Interviewer: The target is the Cyclic-phosphate processing Receiver domain-containing protein from Uabimicrobium amorphum.

Target sequence: MKETMTKILRILIVEDLPERQQQICNMYKEHAWVTTTISTHAIRLVNAYDFDLIHLDYNLAEQTTGLEVAECLAKSRNAQTQVVIHSMNPDGAKKMSQLIVNVEVIPISKLLKKDIYTKRLKEQLKKEQVNWNYVFKGYM

Starting minibinder: MTVTYEVLADNPEDMFLAAADRLERLARQKRSDEQRVRLEFRDEDGELVGVATLRRDEKSKAWRGRLKLVGDDHGVSFGAPYR

The predicted pose of the binder on its target:
């Protein structure tokens, strides 16, 4: 097979805990990632840059929340970007999900439990377009 | 070797874009002589308003970067695998 350029995704990770940042970055080690810890930086990023995927937590640094990011997302260049809400805060996750067009809520404990999501993503990257519903759908 | 570039910037969004674009270009290059890149962002008066440091990390086989705005305790971190 002729070697082809592997598609490199641009992934925003909004998370204030360094261990969680590292865990999510490791899922996407073959891709380009950007991490930020506060809502104001995340909002600036989603207004300035196109992302393929956004991971969003509710509780952020400096008492900011992902809700502020979700509120801005619909008005940004990332309005249709796939979001995974990895928050362990169920009320926060629900509030954010109601504002986001393309979203899955997958608490970080479930997100990291198995490598199913990264395997599905690798499969989809072989295709013309990534089917995000397939990548992040539930499993048994 | 560290290479430093001076970049004119009016706002934080331009700084984020410039740093991200530079990191992606470094990561997509098949070969790079640069091991560390520093972007010093300055306003029209010449005052430093932000710094991005980008480095090639052999352990993770990735370019890694951090942008910090002057007066802001929080930064933005970047990463992209190099080819």
């Amino acid at each position: 097979m002729k070697e082809t350029m592997t598609k490199i995704l641009r992934i925003l990770i909004v998370e204030d805990l360094p261990e969680r940042q590292q865990q999510i970055c490791n899922m996407y080690k073959e891709h380009a990632w950007v991490t930020t810890t506060i809502s104001t930086h995340a909002i600036r990023l989603v207004n300035a840059y196109d992302f393929d995927l956004i991971h969003l937590d509710y509780n952020l640094a400096e008492q900011t929340t992902g809700l502020e990011v979700a509120e801005c997302l619909a008005k940004s260049r990332n309005a249709q970007t796939q979001v995974v809400i990895h928050s362990m805060n169920p009320d926060g996750a629900k509030k954010m999900s109601q504002l986001i067009v393309n979203v899955e809520v997958i608490p970080i404990s479930k997100l990291l439990k198995k490598d199913i999501y990264t395997k599905r993503l690798k499969e989809q990257l072989k295709k013309e377009q990534v089917n995000w519903n397939y990548v992040f759908k539930g499993y048994m | 070797m560290t290479v430093t570039y001076e970049v004119l910037a009016d706002n934080p969004e331009d700084m984020f874009l410039a740093a991200a674009d530079r990191l992606e270009r470094l990561a997509r290059q098949k070969r790079s002589d640069e091991q560390r890149v520093r972007l010093e962002f300055r306003d029209e008066d010449g005052e430093l308003v932000g710094v991005a440091t980008l480095r090639r990390d052999e352990k993770s086989k990735a370019w890694r970067g951090r942008l910090k705005l002057v007066g802001d305790d929080h930064g933005v971190s970047f990463g992209a695998p190099y080819r």

Designer: Every structure and change in binding here is computed rather than measured.

Interviewer: The first step changes binder serine 77 to glutamine. Is that an upgrade or a downgrade?

Designer: Neither; it's a predicted sideways move. Both residues hydrogen-bond to the target's Thr35 backbone to backbone, which needs no particular side chain. Elsewhere, binder Glu24 stops packing against target Arg10, at no apparent cost. The starting design remains the incumbent.

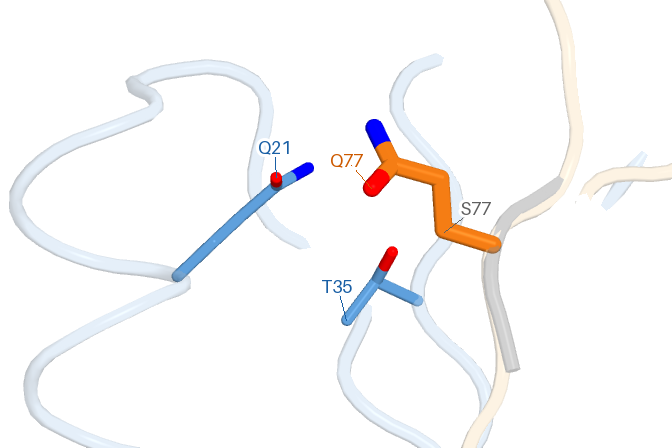
Serine 77 to glutamine near target Gln21 and Thr35, with the old side chain gray, the new one orange and target residues blue. Here and below, any dashes link polar atoms that lie close in one sampled model; the description keeps to bonds found in a majority of the models.

Interviewer: Should changing the binder's histidine 74 to serine be avoided?

Designer: Yes, predicted binding drops. This loop histidine hydrogen-bonds to target Thr37 and Glu62 and rests against Ile38 and Glu62. Serine keeps only the bond to Glu62, and is probably too small to do the rest. His74 stays.

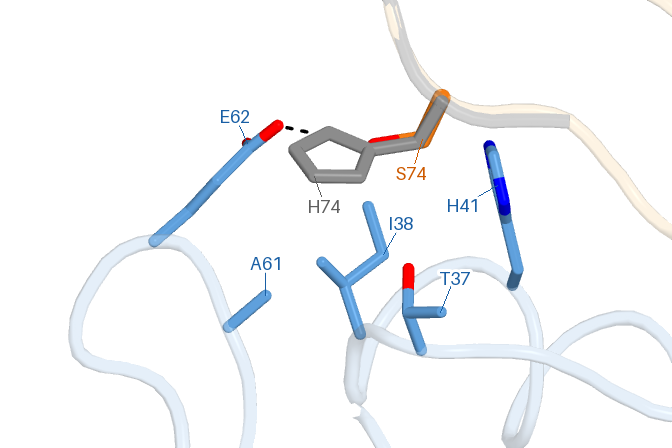
Histidine 74 to serine, with target Thr37, Ile38, His41, Ala61 and Glu62.

Interviewer: With glycine 79 changed to serine, does the binder retain less affinity than the incumbent?

Designer: No, it's predicted to hold more. Serine keeps glycine's backbone hydrogen bond to target Trp33 and adds packing against that residue. Binder Pro81 also gains contact with target Ile8 and Ala32, while binder Ala80 leaves Ala32 and Glu24 loses its packing on Arg10. A small side chain may seat this strand more snugly. The Ser79 design becomes the incumbent.

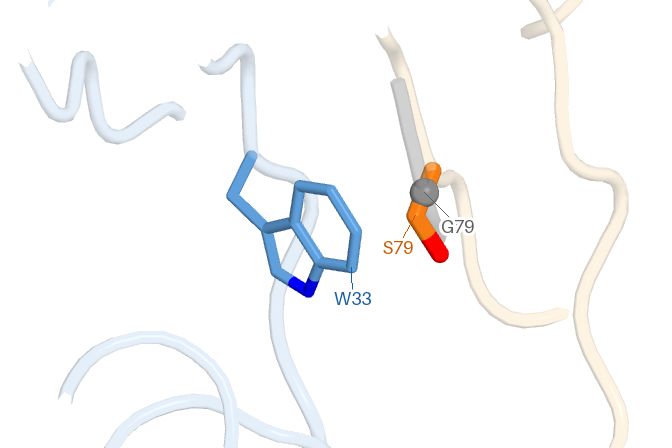
Glycine 79 to serine beside target Trp33.

Interviewer: If the binder's arginine 64 is changed to lysine, does it hold on more firmly?

Designer: No, about as firmly as before in the predictions. Arg64, on the fourth strand, lies against target Trp33, whereas lysine finds no lasting contact. Arginine's flat tip suits an aromatic ring, but that contact seems dispensable. The incumbent stands.

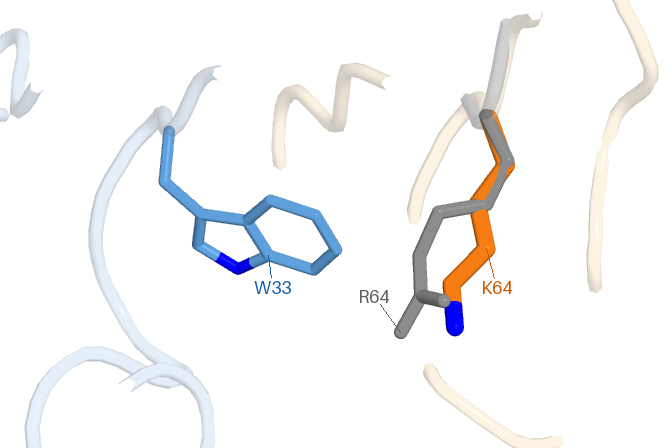
Arginine 64 to lysine beside target Trp33.

Interviewer: Is changing leucine 17 to asparagine, in the binder's first helix, an upgrade or a downgrade?

Designer: Neither, as modelled. Leucine packs against target Tyr49, while the polar asparagine only grazes Ala48 and Tyr49. The leucine's packing apparently contributes little, though the replacement isn't adopted.

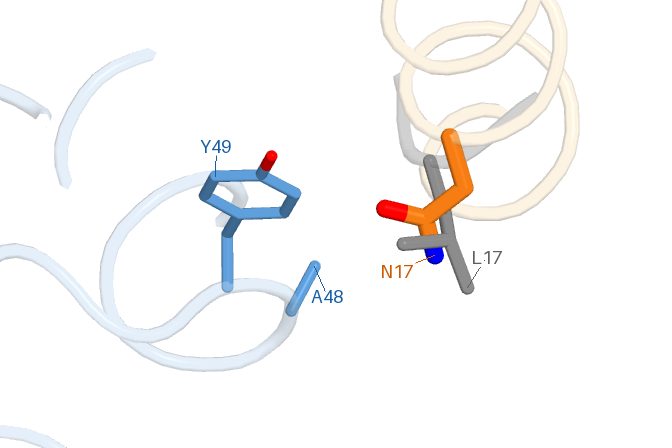
Leucine 17 to asparagine, with target Ala48 and Tyr49.

Interviewer: Should we avoid changing the binder's serine 79 to glutamate?

Designer: Yes, predicted binding falls sharply. Glutamate keeps both the backbone bond and the packing with target Trp33, but binder Arg64 loses its contact with that residue. The lysine replacement lost it harmlessly, so the contacts don't explain the fall. Perhaps a long, charged side chain fits poorly where glycine and serine are accepted. Ser79 stays.

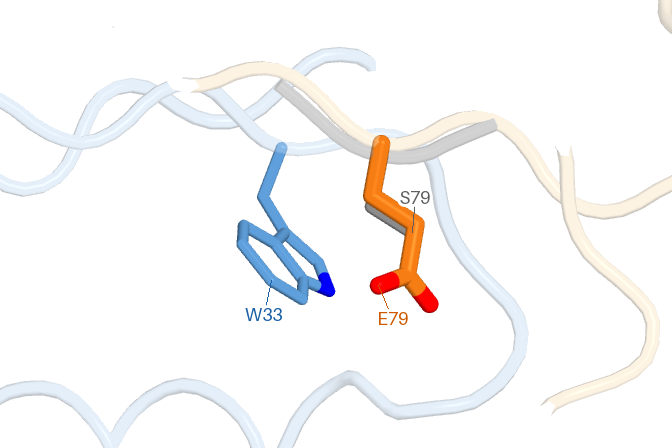
Serine 79 to glutamate beside target Trp33.

Interviewer: Does the binder retain less affinity with serine 77 changed to phenylalanine?

Designer: No, its computed affinity is about the same. The backbone bond to target Thr35 persists, and the large ring picks up no additional contact. The incumbent is unchanged.

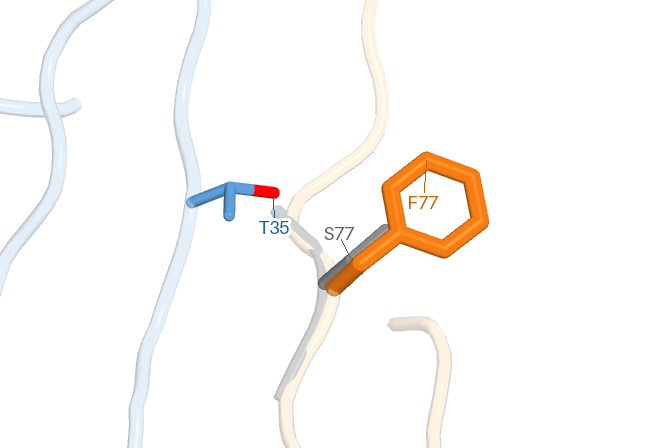
Serine 77 to phenylalanine beside target Thr35.

Interviewer: Would changing proline 81 to arginine give the binder a firmer hold?

Designer: No, the predicted hold is far weaker. On the fifth strand, Pro81 nestles against target Ile8, Glu30, His31 and Ala32. Arginine merely brushes Lys29, Glu30 and His31, forming no salt bridge with the glutamate. A compact, rigid ring likely fits this patch in a way a long, flexible cation cannot. Proline stays.

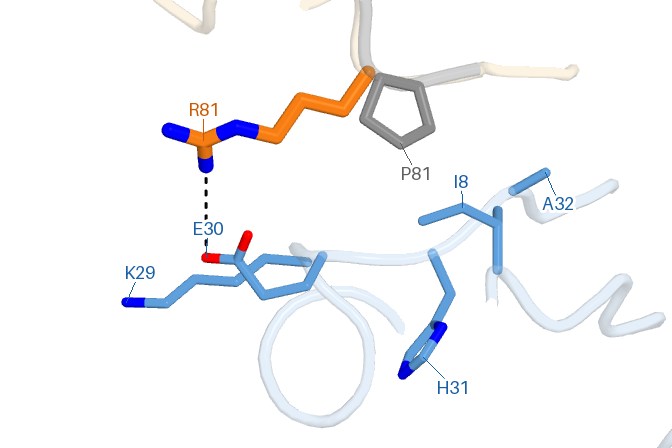
Proline 81 to arginine, with target Ile8, Lys29, Glu30, His31 and Ala32.

Interviewer: Back in the binder's loop, is changing histidine 74 to leucine an upgrade or a downgrade?

Designer: A predicted downgrade. Leucine preserves the packing against target Ile38 and Glu62 but cannot make the side-chain hydrogen bonds to Thr37 and Glu62. Serine kept some bonding without the packing and also suffered, so the site appears to need both bulk and polarity. Histidine supplies both and is kept.

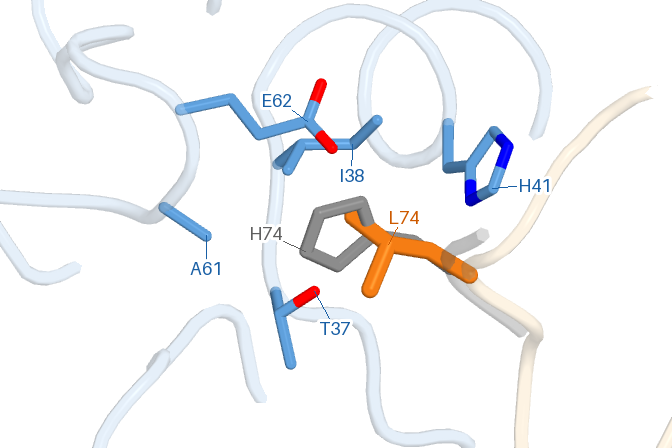
Histidine 74 to leucine, with target Thr37, Ile38, His41, Ala61 and Glu62.

Interviewer: Is changing glutamate 13 to alanine in the binder something to avoid?

Designer: Not necessarily; it's predicted to be neutral. Glu13, in the first helix, leans on target Arg44 and Ala48, while alanine just skims Ala48. Despite their opposite charges, Glu13 and Arg44 show no salt bridge, which may be why so little is lost. The incumbent remains.

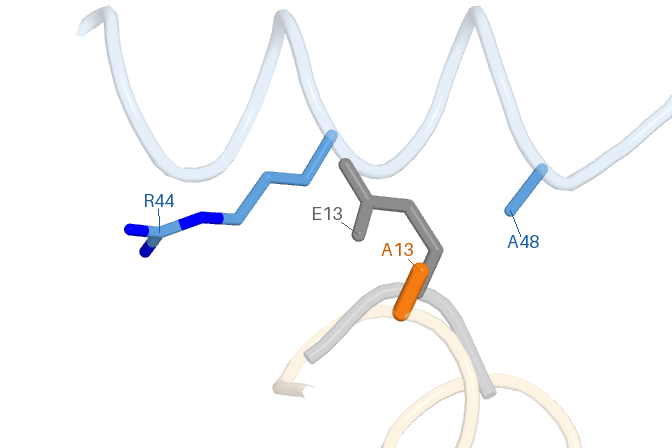
Glutamate 13 to alanine, with target Arg44 and Ala48.

Interviewer: Does changing valine 76 to asparagine leave the binder with less affinity?

Designer: Yes, it's expected to retain less. Valine packs against target His41. Asparagine gives that up and instead hydrogen-bonds to target Thr36 and the backbone of Thr35. Those bonds may not repay the lost packing and the cost of taking an amide out of water. Valine also suits a strand better, and it stays.

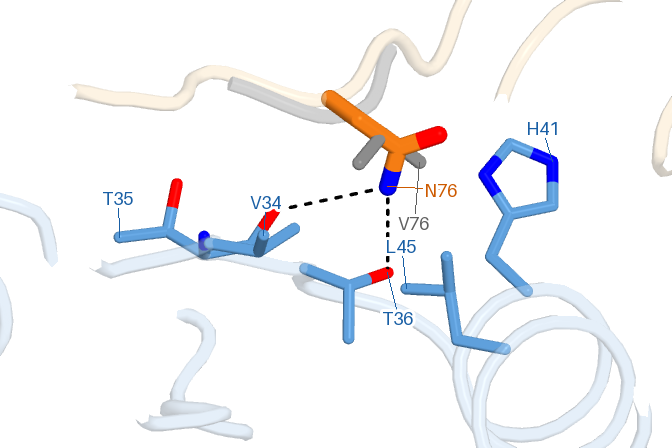
Valine 76 to asparagine, with target Val34, Thr35, Thr36, His41 and Leu45.

Interviewer: With alanine 20 changed to glutamate, would the binder grip more firmly?

Designer: No, about as firmly as before, by prediction. Alanine, in the first helix, touches target Tyr49. Glutamate keeps that contact and adds packing and a salt bridge with target Arg10. Binder Glu24 already pairs with that arginine in the starting design, so another acid may have little to offer. The replacement isn't carried forward.

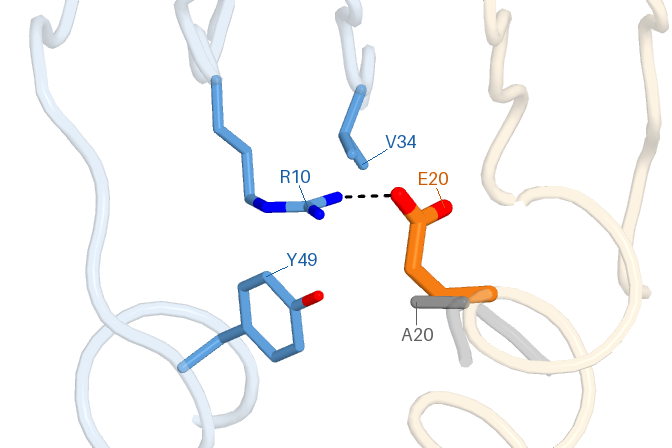
Alanine 20 to glutamate, with target Arg10, Val34 and Tyr49.

Interviewer: And changing the same alanine 20 to leucine: upgrade or downgrade?

Designer: A predicted upgrade. Leucine still packs against target Tyr49 and also reaches Val34, which neither alanine nor glutamate does. That suggests the gain comes from filling a hydrophobic space between the target's strand and the tyrosine. Leu20 joins Ser79 in the new incumbent.

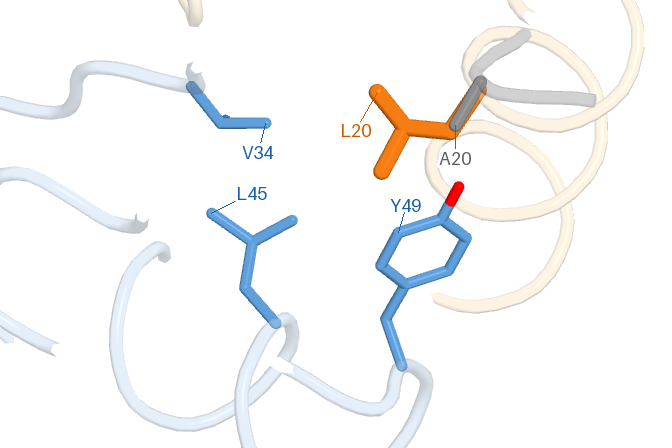
Alanine 20 to leucine, with target Val34, Leu45 and Tyr49.

Interviewer: Should changing the binder's phenylalanine 16 to threonine be avoided?

Designer: Yes, modelled binding drops. From the first helix, the ring spreads across His41, Arg44 and Leu45 on a target helix. Threonine reaches only Leu45, probably leaving too much of that surface uncovered, and it is also less comfortable in a helix. Phe16 stays.

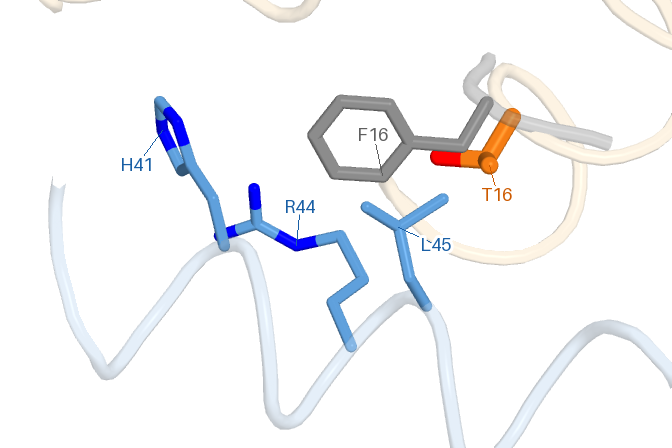
Phenylalanine 16 to threonine, with target His41, Arg44 and Leu45.

Interviewer: Is less affinity retained when the binder's serine 77 is changed to threonine?

Designer: No, the predicted affinity is much the same. As with glutamine and phenylalanine, the backbone bond to target Thr35 survives, so the main chain seems to do the work here. The incumbent keeps serine.

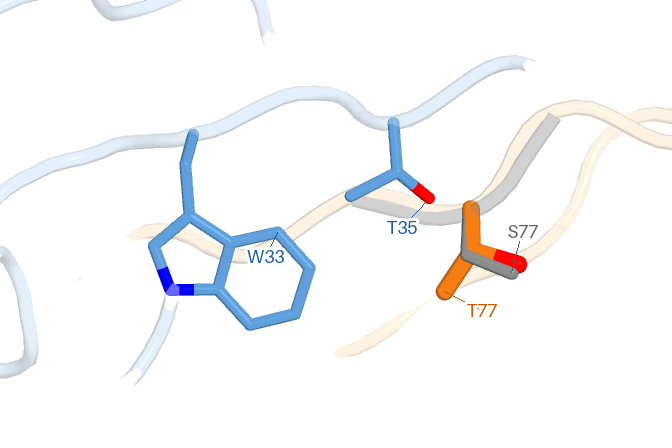
Serine 77 to threonine, with target Trp33 and Thr35.

Interviewer: Would the binder hold more firmly with arginine 83 changed to glutamine?

Designer: No, it's expected to hold about as firmly. Neither residue makes a stable contact with the target from this position at the binder's tail, so removing the charge seems immaterial. Arg83 stays.

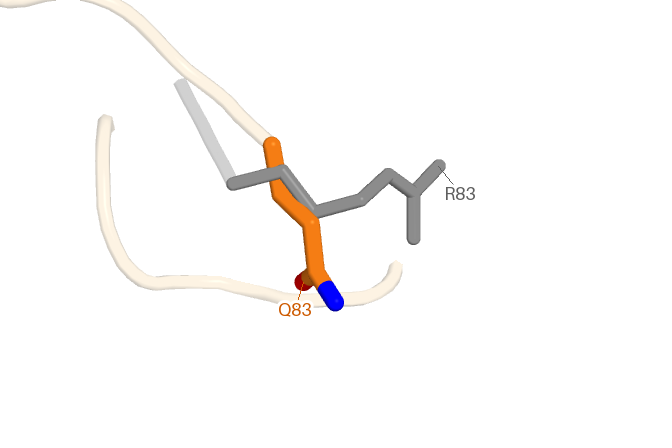
Arginine 83 to glutamine, with no target residue close enough to be drawn.

Interviewer: Which design is best overall?

Designer: The one carrying glycine 79 to serine and alanine 20 to leucine. It's predicted to bind far better than the starting design, and its interface is modelled with confidence.

Final sequence: MTVTYEVLADNPEDMFLAALDRLERLARQKRSDEQRVRLEFRDEDGELVGVATLRRDEKSKAWRGRLKLVGDDHGVSFSAPYR

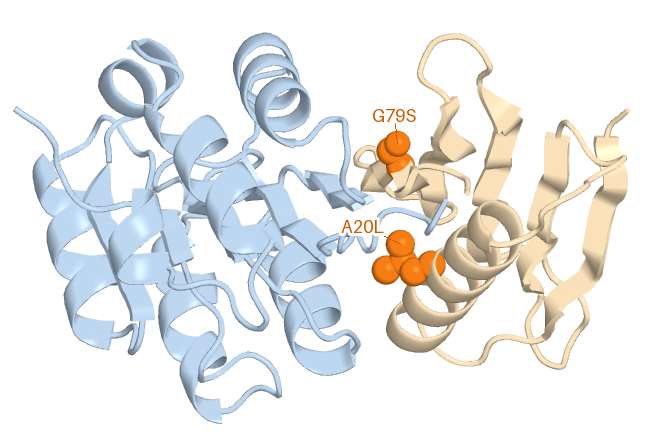
The whole final complex, with the target pale blue, the binder pale orange and the side chains that differ from the start as orange spheres.

Interviewer: What does this target want from a binder?

Designer: The predictions favor a strand paired through its backbone with target Trp33 and Thr35, and a helix covering the neighboring surface. Along the binder's strand, they favor nonpolar valine at 76 against target His41 and Leu45, a small serine at 79 against Trp33, and compact proline at 81 against Ile8, His31 and Ala32. In the preceding loop, binder position 74 does best with histidine, which both packs and hydrogen-bonds.

On the binder's helix, they favor a broad aromatic side chain at 16 and a hydrophobic leucine at 20, spanning target Val34 and Tyr49. Binder Glu24 bonds to target Arg10 and Tyr49, and binder Asp72 to target His41, but their importance is untested. Binder positions 13, 17, 64, 77 and 83 tolerate the replacements tried.

The predictions argue most strongly against glutamate at 79 and arginine at 81, and also against shrinking Phe16, giving up either role of His74, or trading Val76's packing for hydrogen bonds. Here, a close fit appears to matter more than added polar contacts.